The surface this nanobody covers is a patch of helices with a loop trailing away toward the C-terminus, on an ANTAR domain-containing protein from Mycobacteriaceae. The helices offer hydrophobic side chains fringed by charged ones, while the loop offers exposed backbone. Every structure and outcome here is a computed prediction, untested by experiment.

Target sequence: ASAFSDLLSVLQSRGAIEQAKGALMGRVGCDAEQAWNILRRASQQFNVKLRELAVALIEHISGAPAEQPRTPARIAPDQPARTAARLLWSAMAESARPRGRSD

Starting nanobody: QVQLQESGGGLVQAGGSLRLSCAASGSISSEASMTWYRQAPGKQREWVATMMFNGLKFYASSVEGRFTLSRDNAKNTVYLQMNSLKPEDTAVYYCNLNTNGRHYWGQGTQVTVSS

Folding the sequences together gives this model.
Amino acid sequence: ASAFSDLLSVLQSRGAIEQAKGALMGRVGCDAEQAWNILRRASQQFNVKLRELAVALIEHISGAPAEQPRTPARIAPDQPARTAARLLWSAMAESARPRGRSD
Amino acid sequence: QVQLQESGGGLVQAGGSLRLSCAASGSISSEASMTWYRQAPGKQREWVATMMFNGLKFYASSVEGRFTLSRDNAKNTVYLQMNSLKPEDTAVYYCNLNTNGRHYWGQGTQVTVSS
């Protein structure tokens, strides 16, 4: 792969990480440092690469493949990464009203 | 049917400690996780801490270093040890259990920290 292709891969995966941080911040109301720590710790505990976890999380939330440039370094998360993303997202309860909504 | 019971709340002076319990009963999956939230009067519900099924723990910045999660699997209970309490920690604390993709909420337990 060319140096340009390697650079695109890095920029692509940093974009997914920032999107995943934003999603976590929105779901639980944490700050960016906490969102980063959540992703890092989950990556370590589930033994999946951080970039793969981030992409898998975004794909889980959207229900569609994450937009990525088509390059040899394009990230296609494997089943362990997709499982980790699902478990992480569902564990982060929404800041929602208690069950049994009033309306 | 899953039911949750929070306990351990109360009145404590600033600098003190309390331990909250969230006991779950019913059918609970091996991938369940528990989250503590709190809500002060007139404020939005605030995330406090999450314990995942595999023991992974996360804390809000406002409580990290002061609050500690632990679990007793035999009792299906998660604990929140709250040390160095501040008046700002005053709130109703709710636990949430995620099991099988469903979220269950407890009724809440009041924590009041006086200065």

Residues are numbered sequentially along each chain, without an antibody numbering scheme. At the start, the binder's CDR2 lies across the helices, where Met52 and Phe58 meet target residues including Ile38, Phe46, Leu87 and Leu88. CDR1 forms a salt bridge to target Arg86, and CDR3 and the framework follow the loop. Each mutant is compared with the template, meaning the best design so far, and all substitutions are in the binder.

If p.Ser33Tyr is made in CDR1, binding is likely to be poorer. Serine rests against target Ala91, and tyrosine also reaches Ser90. However, binder Glu31, Trp47 and Met52 each lose a packing contact, despite gains at Leu56 and Phe58. The ring may disturb how its neighbors sit.

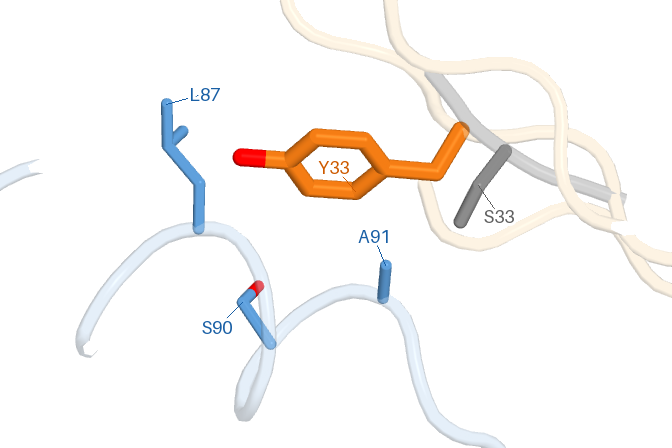
p.Ser33Tyr beside target Leu87, Ser90 and Ala91, with the old side chain gray, the new one orange and target residues blue. Dashes in these pictures mark polar contacts in a single prediction; the text goes by what most predictions agree on, which may be fewer bonds.

The p.Ser33Ile variant is predicted to bind far worse. No reliable docked arrangement emerges, so there are no new contacts to inspect. A side chain that branches right beside the backbone may be especially awkward so close to target Ala91.

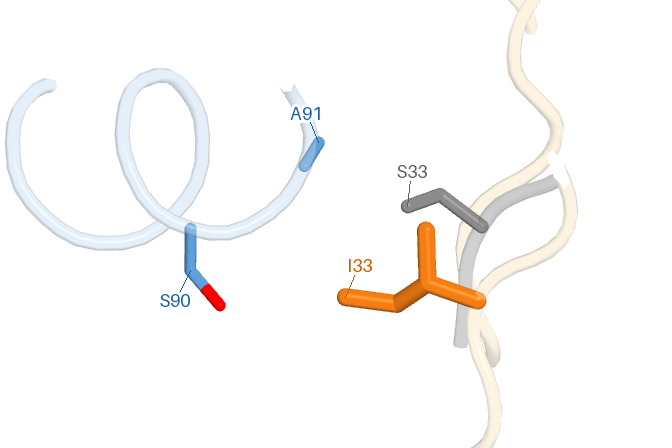
p.Ser33Ile near target Ser90 and Ala91.

The CDR2 mutant with p.Thr50Trp, p.Met52Tyr and p.Tyr59His is modelled as a much worse binder than the template. Its placement is uncertain. In the template, Thr50 grazes target Ala91 and Met92, Met52 sits among hydrophobic residues, and Tyr59 hydrogen-bonds through its backbone to target Gln34. Two new large rings could crowd the interface, though no substitution can be blamed individually.

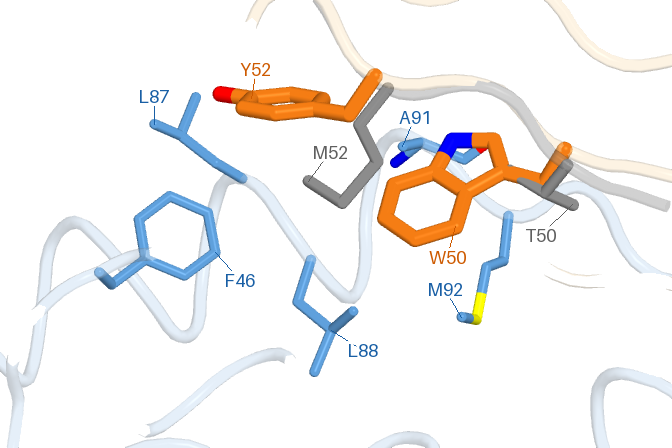
p.Met52Tyr and p.Thr50Trp with target Phe46, Leu87, Leu88, Ala91 and Met92.

Combining p.Ser33Ile, p.Leu56Tyr and p.Phe58Tyr likely gives a far poorer binder. Leu56 and Phe58 ordinarily lie along the target helix bearing Arg41, but this mutant has no convincing position. Ile33 alone already had that effect, so we learn little about the tyrosines.

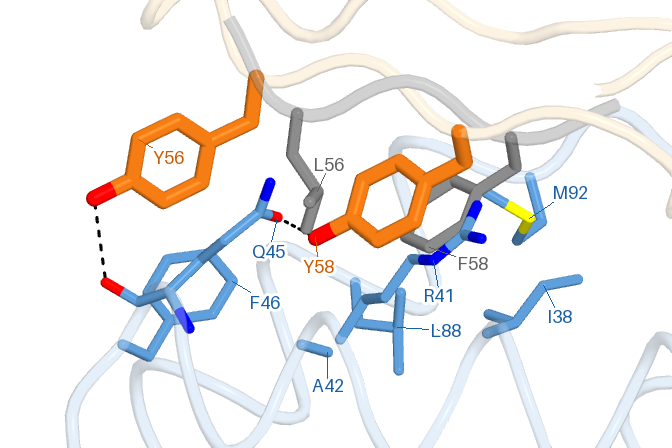
p.Phe58Tyr and p.Leu56Tyr with target residues including Ile38, Arg41, Gln45 and Phe46.

The predicted effect of p.Thr35Tyr, p.Tyr59Asp and p.His103Phe on binding is strongly negative. The template's Thr35 hydrogen-bonds to the backbone of target Ala91, and its His103 leans on target Ala93. A tyrosine may not fit where threonine did, but with three changes and no dependable complex, the cause stays open.

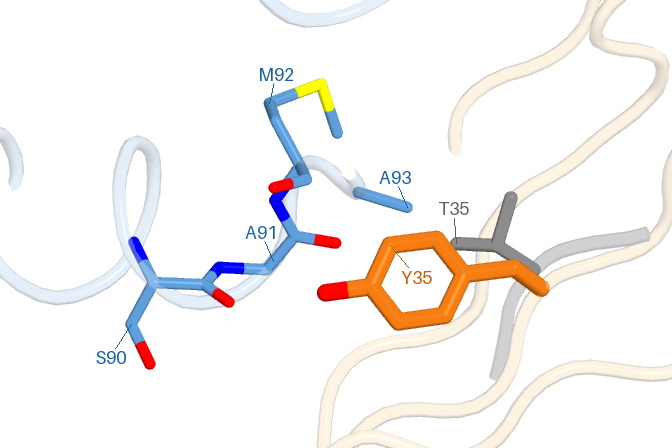
p.Thr35Tyr beside target Ser90, Ala91, Met92 and Ala93.

With p.Ser33Gly, binding is expected to improve. Glycine only brushes target Ala91, and the gains appear elsewhere. Binder Asn98 adds a hydrogen bond to the backbone of target Met92, while Tyr37 switches its hydrogen bond from the backbone of target Ala93 to that of Val28. Leu56 trades target Ala42 for Phe46, and Phe53 loses target Leu87. Removing the side chain plausibly lets the surfaces settle together. This mutant becomes the template.

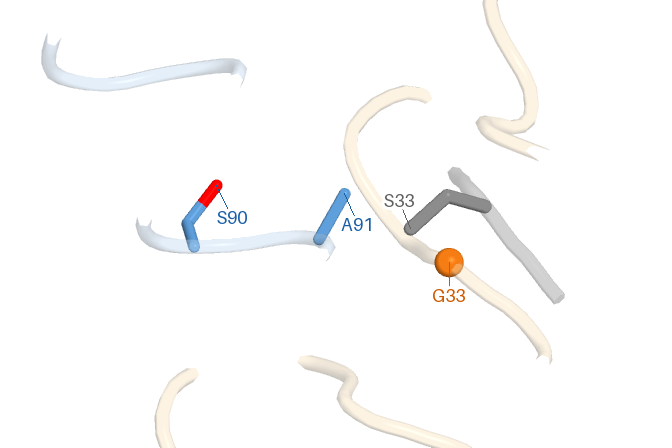
p.Ser33Gly near target Ser90 and Ala91.

The variant carrying p.Glu31Leu, p.Phe58Ser and p.Asn96Ser is predicted to bind much more weakly. It cannot be placed with confidence. It gives up the charge that pairs with target Arg86, the ring that covers Ile38, Arg41, Leu88 and Met92, and part of a side chain touching Ala93. Any of these losses could matter.

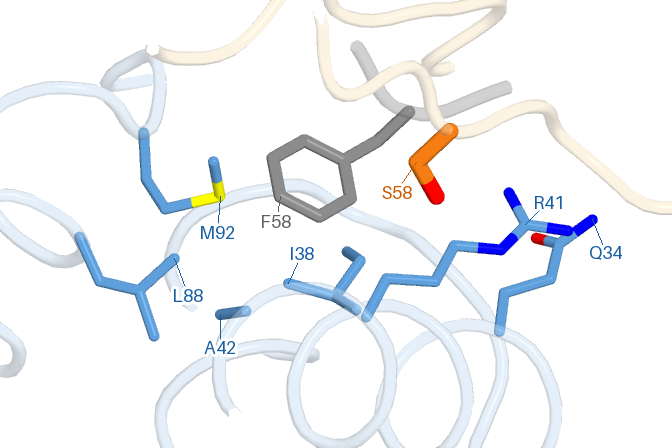
p.Phe58Ser with target residues including Ile38, Arg41, Leu88 and Met92.

A mutant with p.Ala32Val, p.Thr35Arg and p.Asn96Met is modelled as far worse than the template. Ala32 lies at the edge of target Ala91, while Thr35 and Asn96 both rest on target Ala93 in this template. All three replacements are larger, so crowding is a reasonable guess, but no trustworthy complex is available to show it.

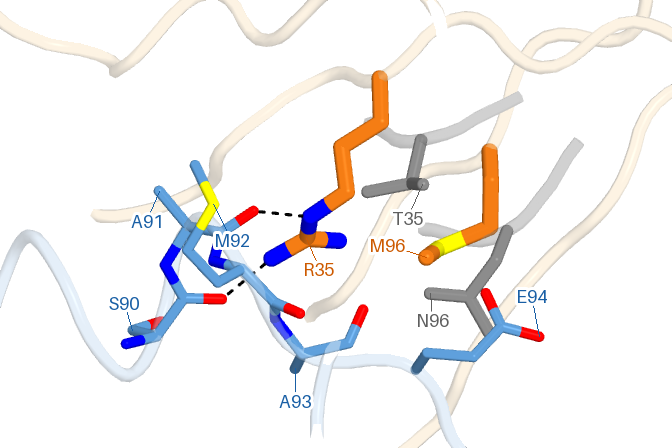
p.Thr35Arg and p.Asn96Met along target residues Ser90 to Glu94.

Making p.Met52Leu and p.Asn54Leu likely yields a poorer binder. Methionine reaches target Phe46, Leu87, Leu88 and Ala91, whereas Leu52 keeps only Ala91. Leu54 picks up target Leu87, but binder Phe58 loses target Met92. Hydrophobicity alone seems insufficient at position 52, where methionine's long, flexible chain may supply the necessary reach.

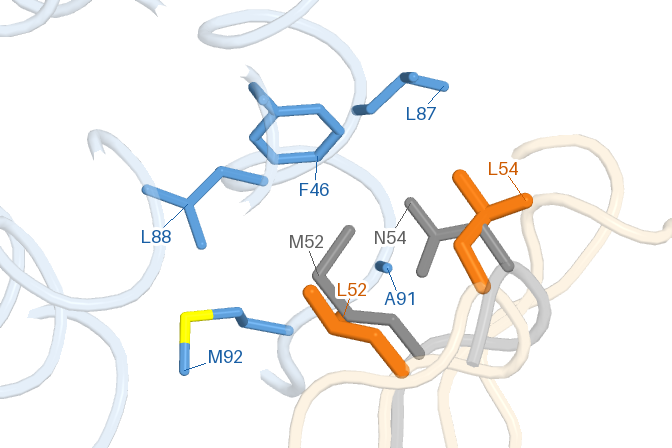
p.Met52Leu and p.Asn54Leu with target Phe46, Leu87, Leu88, Ala91 and Met92.

The computed effect of p.Gly33Ser, p.Asn54Pro and p.His103Gln is negative. The binder shifts on the target. Ser33 regains target Ala91, Pro54 makes no lasting contact, and Gln103 only skims target Arg27 and Ala93, where histidine sat against Ala93 and Glu94. Undoing the helpful glycine may contribute, though the other changes cloud the comparison.

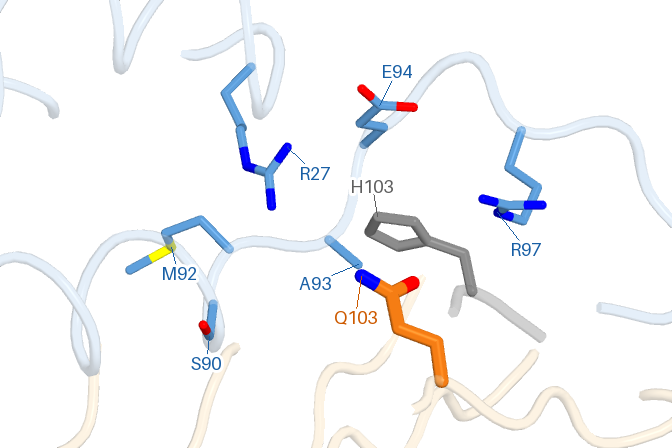
p.His103Gln with target residues including Arg27, Ala93 and Glu94.

If p.Met52Glu, p.Asn98Ser and p.His103Arg are made, binding is likely to be far poorer. No credible binding arrangement is found. Glutamate would bring a charge into methionine's hydrophobic surroundings, which is usually costly. The CDR3 changes also put at risk Asn98's hydrogen bonds to the target backbone and His103's packing.

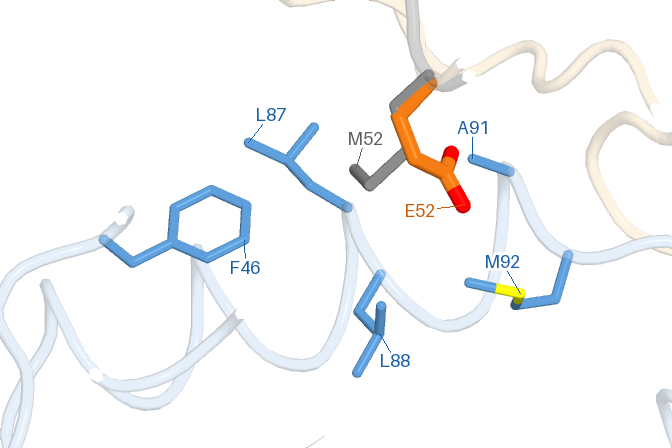
p.Met52Glu, laid onto the earlier design's pose, with target Phe46, Leu87, Leu88, Ala91 and Met92.

The p.Glu31Gln and p.Tyr59Glu variant is predicted to bind far worse. Gln31 still lies against target Leu87 but loses the salt bridge to Arg86. Position 59 has no persistent target contact before or after. The missing charge pair is the most visible explanation, although an indirect effect of Glu59 cannot be excluded.

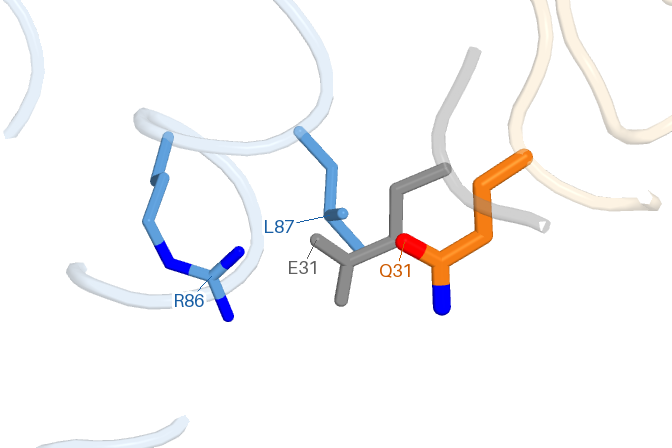
p.Glu31Gln beside target Arg86 and Leu87.

The p.Met52Ser mutant is modelled as a much weaker binder than the template. Serine hardly reaches target Ala91 and leaves Phe46, Leu87 and Leu88 behind. Because this is a single substitution, it gives direct support to the idea that position 52 needs to fill this hydrophobic hollow.

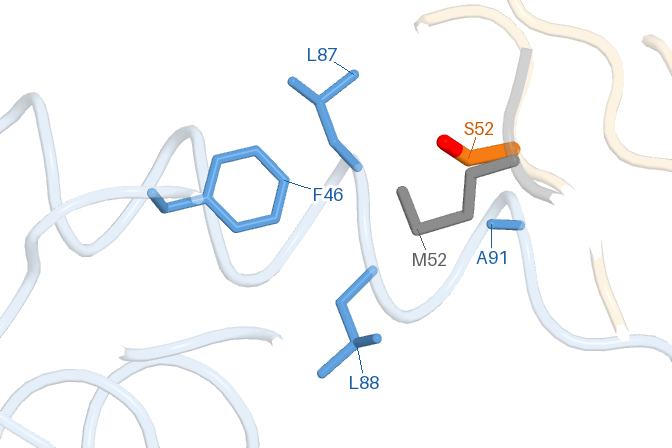
p.Met52Ser with target Phe46, Leu87, Leu88 and Ala91.

With p.Phe58Ile, the binder is likely poorer than the template. Isoleucine holds on to target Ile38 but loses Arg41, Leu88 and Met92, and the hydrogen bond from binder Asn98 to the Met92 backbone also disappears. A broad ring apparently spans this site better than a compact, branched chain.

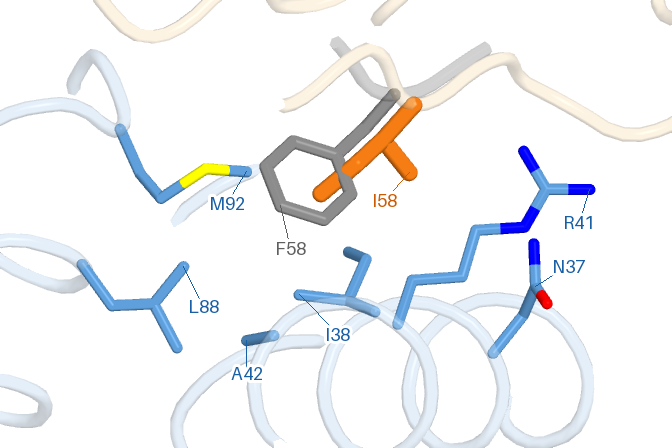
p.Phe58Ile with target residues including Ile38, Arg41, Leu88 and Met92.

The predicted effect of p.Asn54Ile and p.His103Asn is positive. Asn54 scarcely met target Phe46, whereas isoleucine nestles against both Phe46 and Leu87, extending the hydrophobic contact. In CDR3, Asn103 gives up target Ala93 but stays against Glu94 and hydrogen-bonds to its backbone. Either substitution could be responsible, and both enter the template.

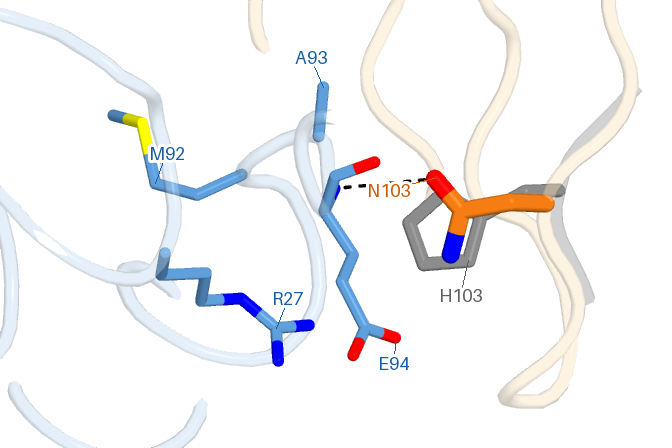
p.His103Asn with target Arg27, Met92, Ala93 and Glu94.

If p.Leu56His, p.Asn96His and p.Asn98Arg are made, binding is likely to be better. The histidines keep their predecessors' partners: target Gln45 and Phe46 for position 56, and Ala93 for position 96. Arg98 retains the hydrogen bond to the backbone of target Ser90, drops the one to Met92, and forms a salt bridge with Glu94. It also lies against target Ser90, Ala91 and Arg27, the last a like charge. Binder Lys57 gains a backbone hydrogen bond to target Gln45. The salt bridge may outweigh the repulsion, but the credit belongs to the trio, which is carried forward.

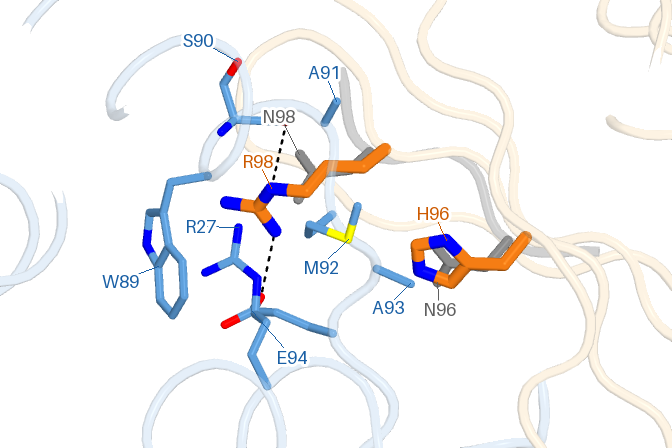
p.Asn98Arg and p.Asn96His with target residues including Arg27, Ser90, Ala93 and Glu94.

That mutant is the best design overall, carrying p.Ser33Gly, p.Asn54Ile, p.Leu56His, p.Asn96His, p.Asn98Arg and p.His103Asn. Its interface is confidently modelled, and it is predicted to bind far better than the starting nanobody.

Final nanobody: QVQLQESGGGLVQAGGSLRLSCAASGSISSEAGMTWYRQAPGKQREWVATMMFIGHKFYASSVEGRFTLSRDNAKNTVYLQMNSLKPEDTAVYYCHLRTNGRNYWGQGTQVTVSS

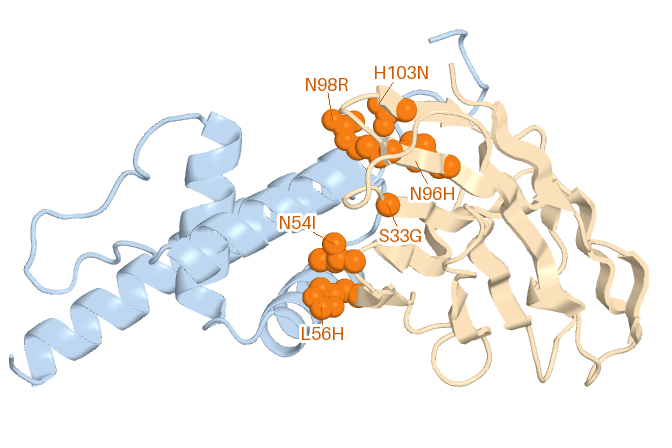
The whole final complex, with the target pale blue, the binder pale orange and side chains that differ from the start as orange spheres.

For this target, the predictions favor a hydrophobic center built on two binder residues: a long, flexible Met52 reaching target Phe46, Leu87, Leu88 and Ala91, and an aromatic Phe58 spanning Ile38 to Met92. Glycine is preferred at position 33, and Ile54 accompanies a gain while adding cover on target Phe46.

Around that center, they favor complementary polar groups, though the evidence comes from combined substitutions. Binder Glu31 pairs with target Arg86, while Arg98 and Asn103 engage target Glu94. Histidines are accommodated at 56 and 96. The framework takes part too, with Tyr37 and Trp47 meeting target Val28, Glu64 pairing with Arg41, and Trp105 resting on the loop.

The changes to avoid are bulk at binder position 33 and smaller side chains at 52 or 58. Less certainly, the predictions also argue against large residues at 35, a charge at 52 and losing the negative charge at 31.